An isoleucine on a β-strand offers a hydrophobic foothold among the polar side chains of this site on HPr, a phosphocarrier protein from Bacillales. The binder is an antibody Fv, with heavy (HC) and light (LC) chains each numbered sequentially. All structures here are models, and every effect on binding comes from calculation rather than experiment.

Target: MKEQSVIVQLESGLHARPASEFVSAAQRFSSKISLQVGDKTVDGKSILGILSLAVAKGTQVVVQADGQDEEEAVRALTSILASAQ

Starting design: VH: EVQLVESGGGLVQPGGSLRLSCAASGFTFDDFQMHWVRQAPGKGLEWVAYIYDDLGAKYYADSVKGRFTISADTSKNTAYLQMNSLRAEDTAVYYCARLGVRRKYIGLDYWGQGTLVTVSS VL: DIQMTQSPSSLSASVGDRVTITCRASQSVGNLLAWYQQKPGKAPKLLIYSYSNLQSGVPSRFSGSRSGTDFTLTISSLQPEDFATYYCQQSKKVPWTFGQGTKVEIK

A model of the two together, with the target as the first chain:
């Protein structure tokens, strides 16, 4: 399992289109993907899960991946969250 | 051994500029979030800014946004804080600190010794 | 912004005393709460992360606990080297914010 913390830079956080884009990117990896905010953890491949976290710009999150492509997954997904959009 | 050394502090007039450096040793700093935290004389701690150079990410406290610029030089393993349009309320000891990377656990685990910035006529 | 309110702002204690310091967040920070110790003229030192986990090298007399948005740092038996100022800090959302500090003085 690989994990990486990141402060979300997305202007709208993980709402609407950014949430859909994150989920779509996560679904391309074979690893199990989780997103954690504090003590809440959701399935990173679930749009309903991601929206339930109500992640805003500036929130500290942890991306977790467990599987054959776990390192690539963590790198790609944290890069999406750290992008200034 | 992990070390952080700040430099570049000094006395400057209001409206002036200073550039602080944070030289890191014992680790590759662009793999970590690097933070600046300041402390006015006799006062508490105030978070200023961070950089995560590997991801190209930066964020500033509202009190310094537009006046301070954080940057990094990976070849020198050094972070910088460019401070422009300085005000008296920017007078403080400036610390650089590293965000510790552990599974599910996060804190500023290493700090430099600090560098004093005094903004006074 | 998330405000962190510490109490007390100062206290006097003797070596061997049990000391508690509280920190209240203005909104939920989950487990993203750290405690720092600062001695005069020195940089802060991380004691506890994720509200209850001791940083490597920190003595077991330090402990942290949480009830909702209220966090407590406890020193079970105060030692001479523990006289310092203690800060809580939330890392849930930028700007990261610190409590105003609690100064622990020798009686």
């Amino acid at each position: 399992m690989k994990e990486q913390s990141v402060i979300v830079q997305l202007e709208s956080g993980l709402h609407a289109r950014p949430a859909s884009e994150f989920v779509s990117a996560a679904q391309r990896f074979s690893s199990k993907i989780s997103l954690q905010v504090g003590d809440k953890t959701v399935d990173g491949k679930s749009i309903l899960g991601i929206l339930s976290l109500a992640v805003a710009k500036g929130t500290q999150v942890v991306v977790q991946a467990d599987g054959q492509d776990e390192e690539e997954a963590v790198r790609a997904l944290t890069s999406i969250l750290a992008s200034a959009q | 051994e992990v070390q952080l050394v700040e430099s570049g502090g000094g006395l400057v007039q209001p409206g002036g500029s200073l550039r602080l450096s944070c030289a890191a040793s014992g680790f590759t700093f662009d793999d970590f979030q690097m933070h600046w935290v300041r402390q006015a004389p006799g006062k508490g701690l105030e978070w200023v800014a961070y950089i995560y150079d590997d991801l190209g990410a930066k964020y500033y406290a509202d009190s310094v946004k537009g006046r301070f610029t954080i940057s990094a030089d990976t070849s020198k393993n050094t972070a910088y804080l460019q401070m422009n349009s300085l005000r008296a309320e920017d007078t403080a000891v400036y610390y650089c600190a590293r965000l510790g990377v552990r599974r599910k656990y996060i804190g500023l685990d290493y700090w430099g010794q600090g560098t004093l910035v005094t903004v006074s006529s | 912004d998330i405000q962190m309110t510490q109490s007390p702002s100062s206290l006097s204690a003797s070596v061997g005393d049990r000391v508690t310091i509280t920190c209240r967040a203005s909104q939920s920070v989950g487990n993203l709460l750290a405690w720092y110790q600062q001695k005069p003229g020195k940089a802060p030192k991380l004691l506890i992360y994720s509200y209850s986990n001791l940083q490597s090298g920190v003595p077991s007399r330090f402990s942290g606990s949480r009830s909702g948005t209220d966090f407590t740092l406890t020193i079970s038996s105060l030692q001479p080297e523990d006289f310092a100022t203690y800060y809580c800090q939330q890392s849930k959302k930028v700007p990261w914010t610190f409590g105003q500090g609690t100064k622990v003085e020798i009686k």

That isoleucine, Ile7, starts out against HC Gln33, HC Tyr50, LC Val94 and LC Trp96. Below, binder residues carry HC or LC, and all others are the target's. The starting design is the current lead until a step improves on it.

Step 1 changes HC Arg103 to Pro, HC Lys104 to His, LC Gly30 to Ala and LC Leu32 to Glu, for a large predicted loss. No reliable pose emerges. Proline cannot reproduce the arginine's hydrogen bond to the Met1 backbone, and glutamate puts charge where leucine lay against Gly38. Either could contribute.

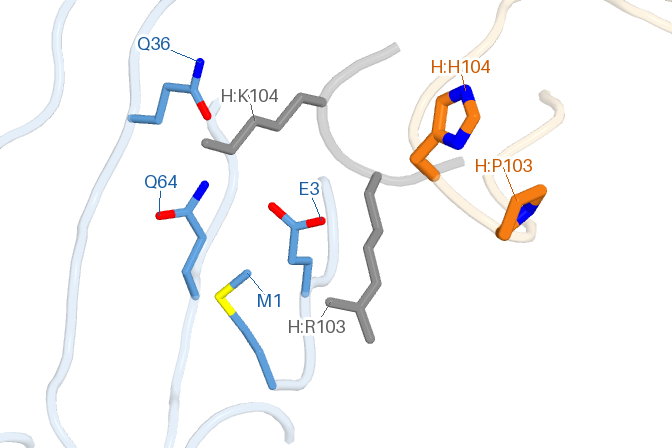
HC Arg103 to Pro and Lys104 to His, overlaid on the earlier pose near Met1, Glu3 and Gln36, with old side chains gray, new ones orange and target residues blue. Throughout, dashed lines are the polar contacts of just the one model drawn; the description keeps to bonds found in a majority of the models.

Step 2 takes HC Leu99 to Thr, HC Arg103 to Trp, LC Lys92 to Trp and LC Trp96 to Leu. Predicted affinity is far lower, and the docking is uncertain. Shrinking LC Trp96 may uncover Ile7, though the edits cannot be separated.

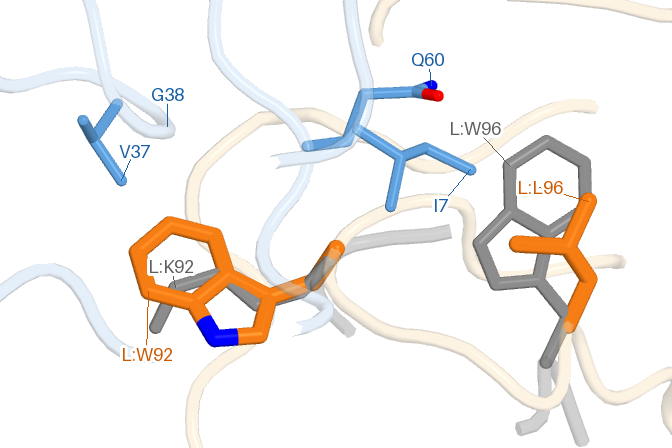
LC Lys92 to Trp and Trp96 to Leu, with Ile7, Val37 and Gln60.

Step 3, with HC Gln33 to Val, HC Tyr52 to Glu, HC Leu55 to Met and LC Val94 to Ser, is expected to reduce affinity sharply. The old residues touched Ile7, Gln4 and the helix at Thr78 and Ala82. Without a dependable pose, poorer cover for Ile7 is only one possible cause.

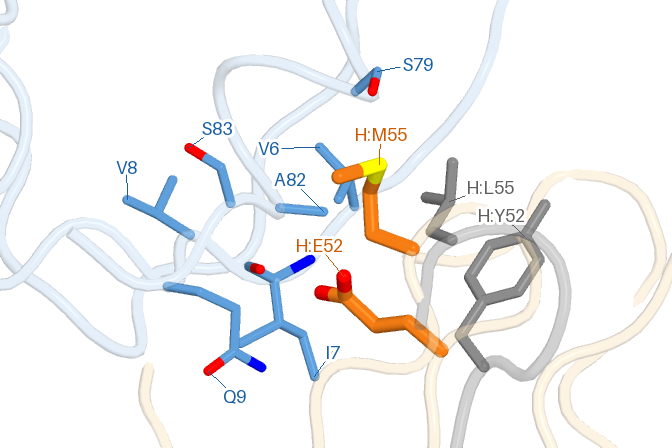
HC Leu55 to Met and Tyr52 to Glu, overlaid on the earlier pose near Val6, Ile7 and Ala82.

In step 4, HC Lys58 to Thr, HC Tyr59 to Arg, HC Arg103 to Lys and LC Leu32 to Ala bring a large predicted loss. The model finds no convincing placement. Arginine might be repelled by Lys57, where the tyrosine rested, and alanine offers Gly38 less surface.

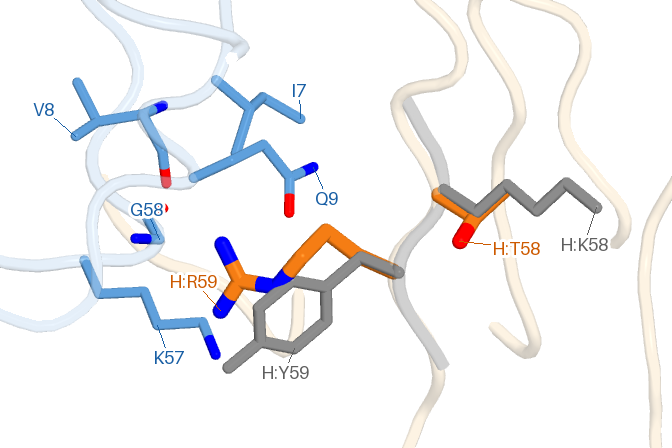
HC Tyr59 to Arg and Lys58 to Thr, overlaid on the earlier pose near Gln9 and Lys57.

Step 5 changes HC Ala57 to Phe, HC Lys58 to Tyr, HC Arg103 to Trp and LC Val94 to His. Predicted affinity falls steeply, leaving no trustworthy pose. Rings may crowd the places where alanine met Gln9 and valine met Ile7 and Gly58.

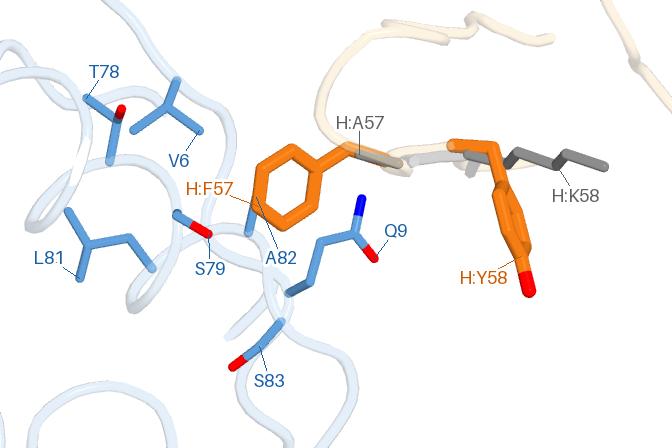
HC Ala57 to Phe and Lys58 to Tyr, overlaid on the earlier pose near Gln9 and Ala82.

Step 6 pairs HC Tyr50 to Arg with LC Leu32 to Phe, and the predicted loss is large. The tyrosine both covered Ile7 and hydrogen-bonded to Gln9. A flexible, charged side chain probably does that double job poorly, but the new pose is too uncertain to tell.

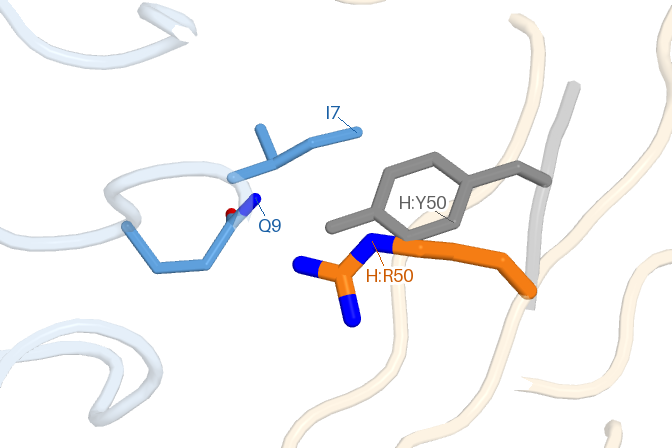
HC Tyr50 to Arg, with Ile7 and Gln9.

Step 7 makes HC Tyr50 to Lys, HC Tyr59 to Asp, HC Lys104 to Arg and LC Gly30 to Ser, and is expected to reduce affinity greatly. The complex is again unresolved. Charges replace the rings that met Ile7 and Lys57, plausibly costing packing.

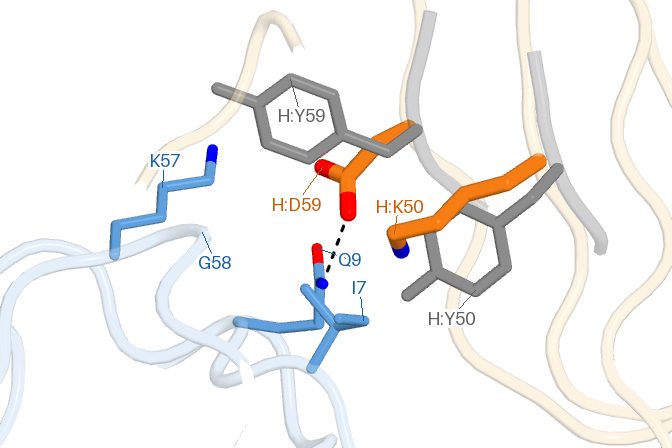
HC Tyr59 to Asp and Tyr50 to Lys, with Ile7, Gln9 and Lys57.

Step 8, HC Lys104 to Gly alone, leaves predicted affinity about the same. The lysine only grazed Gln36, so there was apparently little to lose. Glycine makes a backbone hydrogen bond to Glu3, and HC Val101 replaces HC Arg103 against that residue. The edit is not kept.

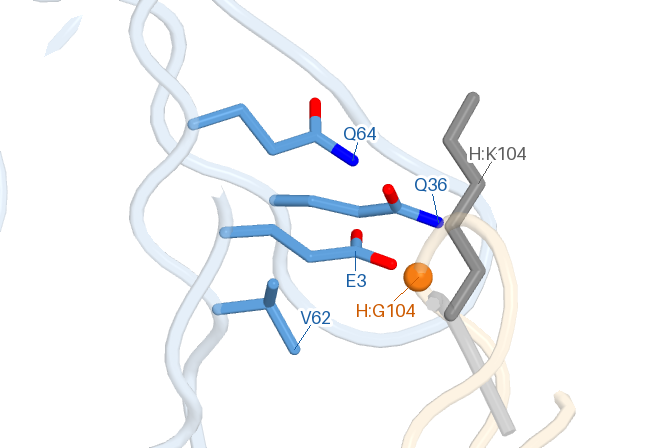
HC Lys104 to Gly, with Glu3 and Gln36.

Step 9 changes HC Leu99 to Gln, for a large predicted gain. In CDR-H3, leucine only brushed Ser5 and Gln60, whereas glutamine hydrogen-bonds to Gln60. An amide of similar size seems better matched to these polar neighbours. HC Gln33 and HC Tyr59 also gain hydrogen bonds to the backbone of Ser5 and Val8 respectively, and the tyrosine reaches Ile7. This becomes the current lead.

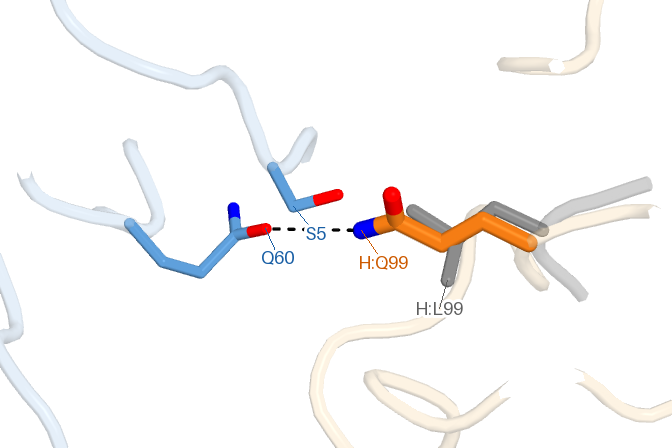
HC Leu99 to Gln, with Ser5 and Gln60.

With HC Tyr59 to Pro in step 10, predicted affinity is lower. The tyrosine spanned Ile7, Gln9, Lys57 and Gly58 and hydrogen-bonded to the target backbone. Proline keeps only the Gln9 contact, and new packing elsewhere apparently fails to compensate.

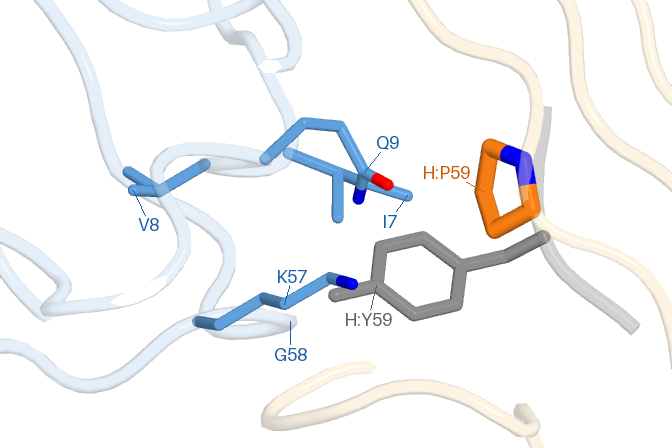
HC Tyr59 to Pro, with Ile7, Gln9, Lys57 and Gly58.

Step 11 combines HC Arg103 to Val with LC Ser91 to Arg, giving a large predicted loss and no credible pose. In the current lead, HC Arg103 hydrogen-bonds to Gln36 and lies against Val62. Valine cannot make that bond, while the new LC arginine may crowd Gln60.

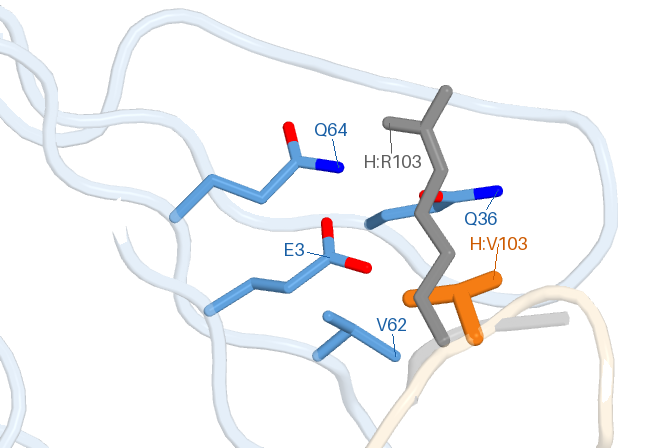
HC Arg103 to Val, with Gln36 and Val62.

Step 12, HC Tyr50 to Val, is expected to reduce affinity greatly. Valine scarcely reaches Ile7. HC Tyr52 takes up contact there but loses its bond to Gln4, and HC Tyr59 loses its hold on Lys57 and the Gly58 backbone. Together with the arginine and lysine variants, this suggests that the position needs the ring's breadth, beyond mere hydrophobicity.

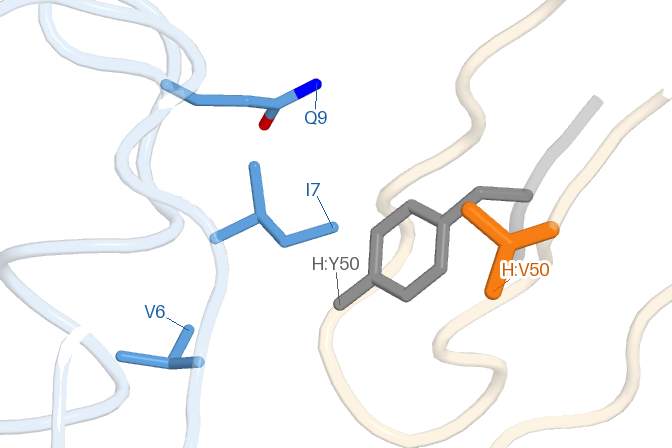
HC Tyr50 to Val, with Ile7 and Gln9.

Step 13 changes HC Val101 to Thr and LC Gly30 to Leu, and predicted affinity is higher. Glycine hardly met Asp39, but leucine lies across Val37, Gly38 and Lys40. Threonine makes no stable contact where valine made only faint ones. The added CDR-L1 packing is the likelier cause, though it is not tested alone. Both edits enter the current lead.

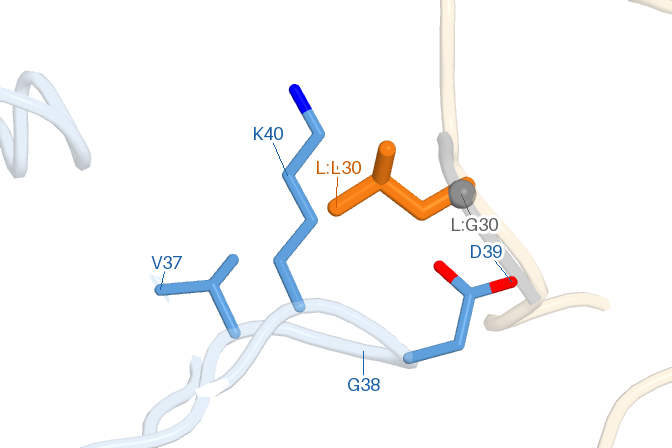
LC Gly30 to Leu, with Val37, Gly38 and Lys40.

In step 14, HC Leu55 to Pro, HC Tyr105 to Asn, LC Ser91 to Leu and LC Lys92 to Phe produce a large predicted loss. Proline keeps Ala82 but gives up Val6 and Thr78, and asparagine loses a faint touch on Gln60. LC Leu91 still only grazes Gln60, while phenylalanine adds packing on Val37 and Thr59. The thinner helix contact may outweigh that addition.

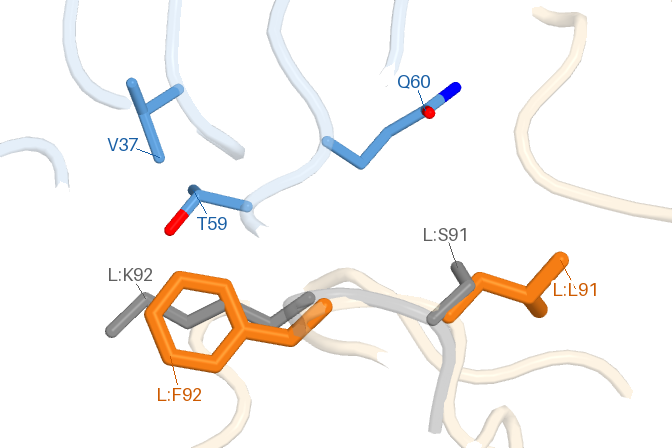
LC Lys92 to Phe and Ser91 to Leu, with Val37, Thr59 and Gln60.

Step 15 takes HC Tyr52 to Asp, HC Asp53 to Ala, HC Gly100 to Glu and LC Lys92 to Leu, and is expected to enhance affinity. The new side chains touch little, and LC Leu92 simply preserves the backbone bond to Gln60. The tyrosine's hold on Gln4 passes to HC Asp54 and HC Arg102, while HC Tyr50 regains its bond to Gln9 and HC Gln33 lets go of Ser5. The benefit may therefore be indirect. All four edits join the current lead.

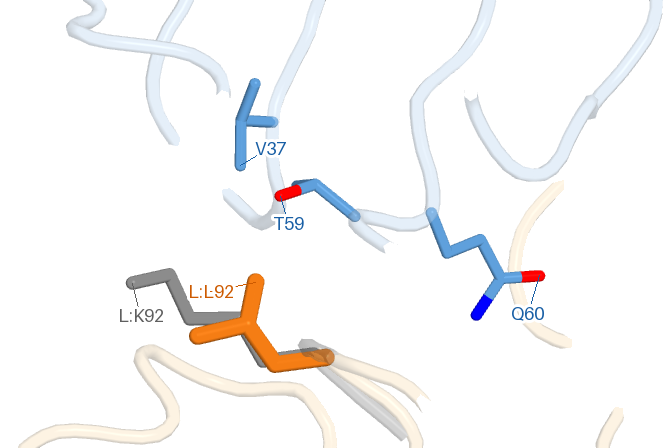
LC Lys92 to Leu, with Val37, Thr59 and Gln60.

Step 16 changes HC Gln33 to Glu, HC Lys104 to Phe, LC Leu30 to Gly and LC Asn31 to Ser. Predicted affinity is much lower. HC Lys104 now hydrogen-bonds to Gln36 in the current lead, and phenylalanine can only rest against it. The smaller LC residues give up packing along Val37 to Asp39, and HC Tyr105 loses Gly38. A loosened grip on this turn is a plausible explanation.

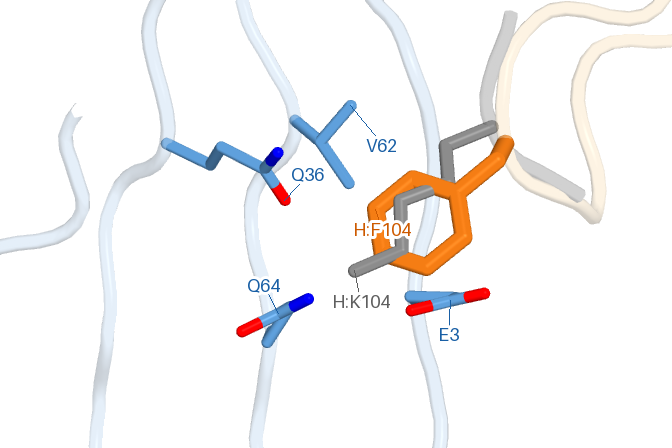
HC Lys104 to Phe, with Gln36 and Val62.

The best design overall comes from step 15. It carries the edits of steps 9, 13 and 15, and its predicted affinity is far above that of the start.

Final design: VH: EVQLVESGGGLVQPGGSLRLSCAASGFTFDDFQMHWVRQAPGKGLEWVAYIDADLGAKYYADSVKGRFTISADTSKNTAYLQMNSLRAEDTAVYYCARQETRRKYIGLDYWGQGTLVTVSS VL: DIQMTQSPSSLSASVGDRVTITCRASQSVLNLLAWYQQKPGKAPKLLIYSYSNLQSGVPSRFSGSRSGTDFTLTISSLQPEDFATYYCQQSLKVPWTFGQGTKVEIK

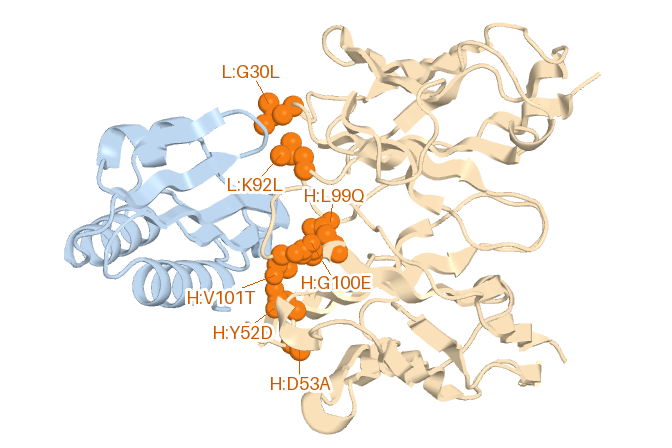
The final complex, with the target pale blue, the binder pale orange and changed side chains as orange spheres.

On this target, the predictions favor broad nonpolar cover for Ile7, supplied by HC Tyr50, LC Val94 and LC Trp96, with polar partners for the surrounding glutamines. The clearest case is an amide at HC 99 facing Gln60, while HC Asp54 and HC Arg102 meet Gln4 and HC Lys104 meets Gln36. They also favor leucines at HC 55, against the helix, and at LC 30, against the Val37 and Gly38 turn, where LC Arg66 pairs with neighbouring Asp39. They disfavor trading away the rings at HC 50 and HC 59 and, less certainly, shrinking the residues along that turn or replacing several established contacts at once.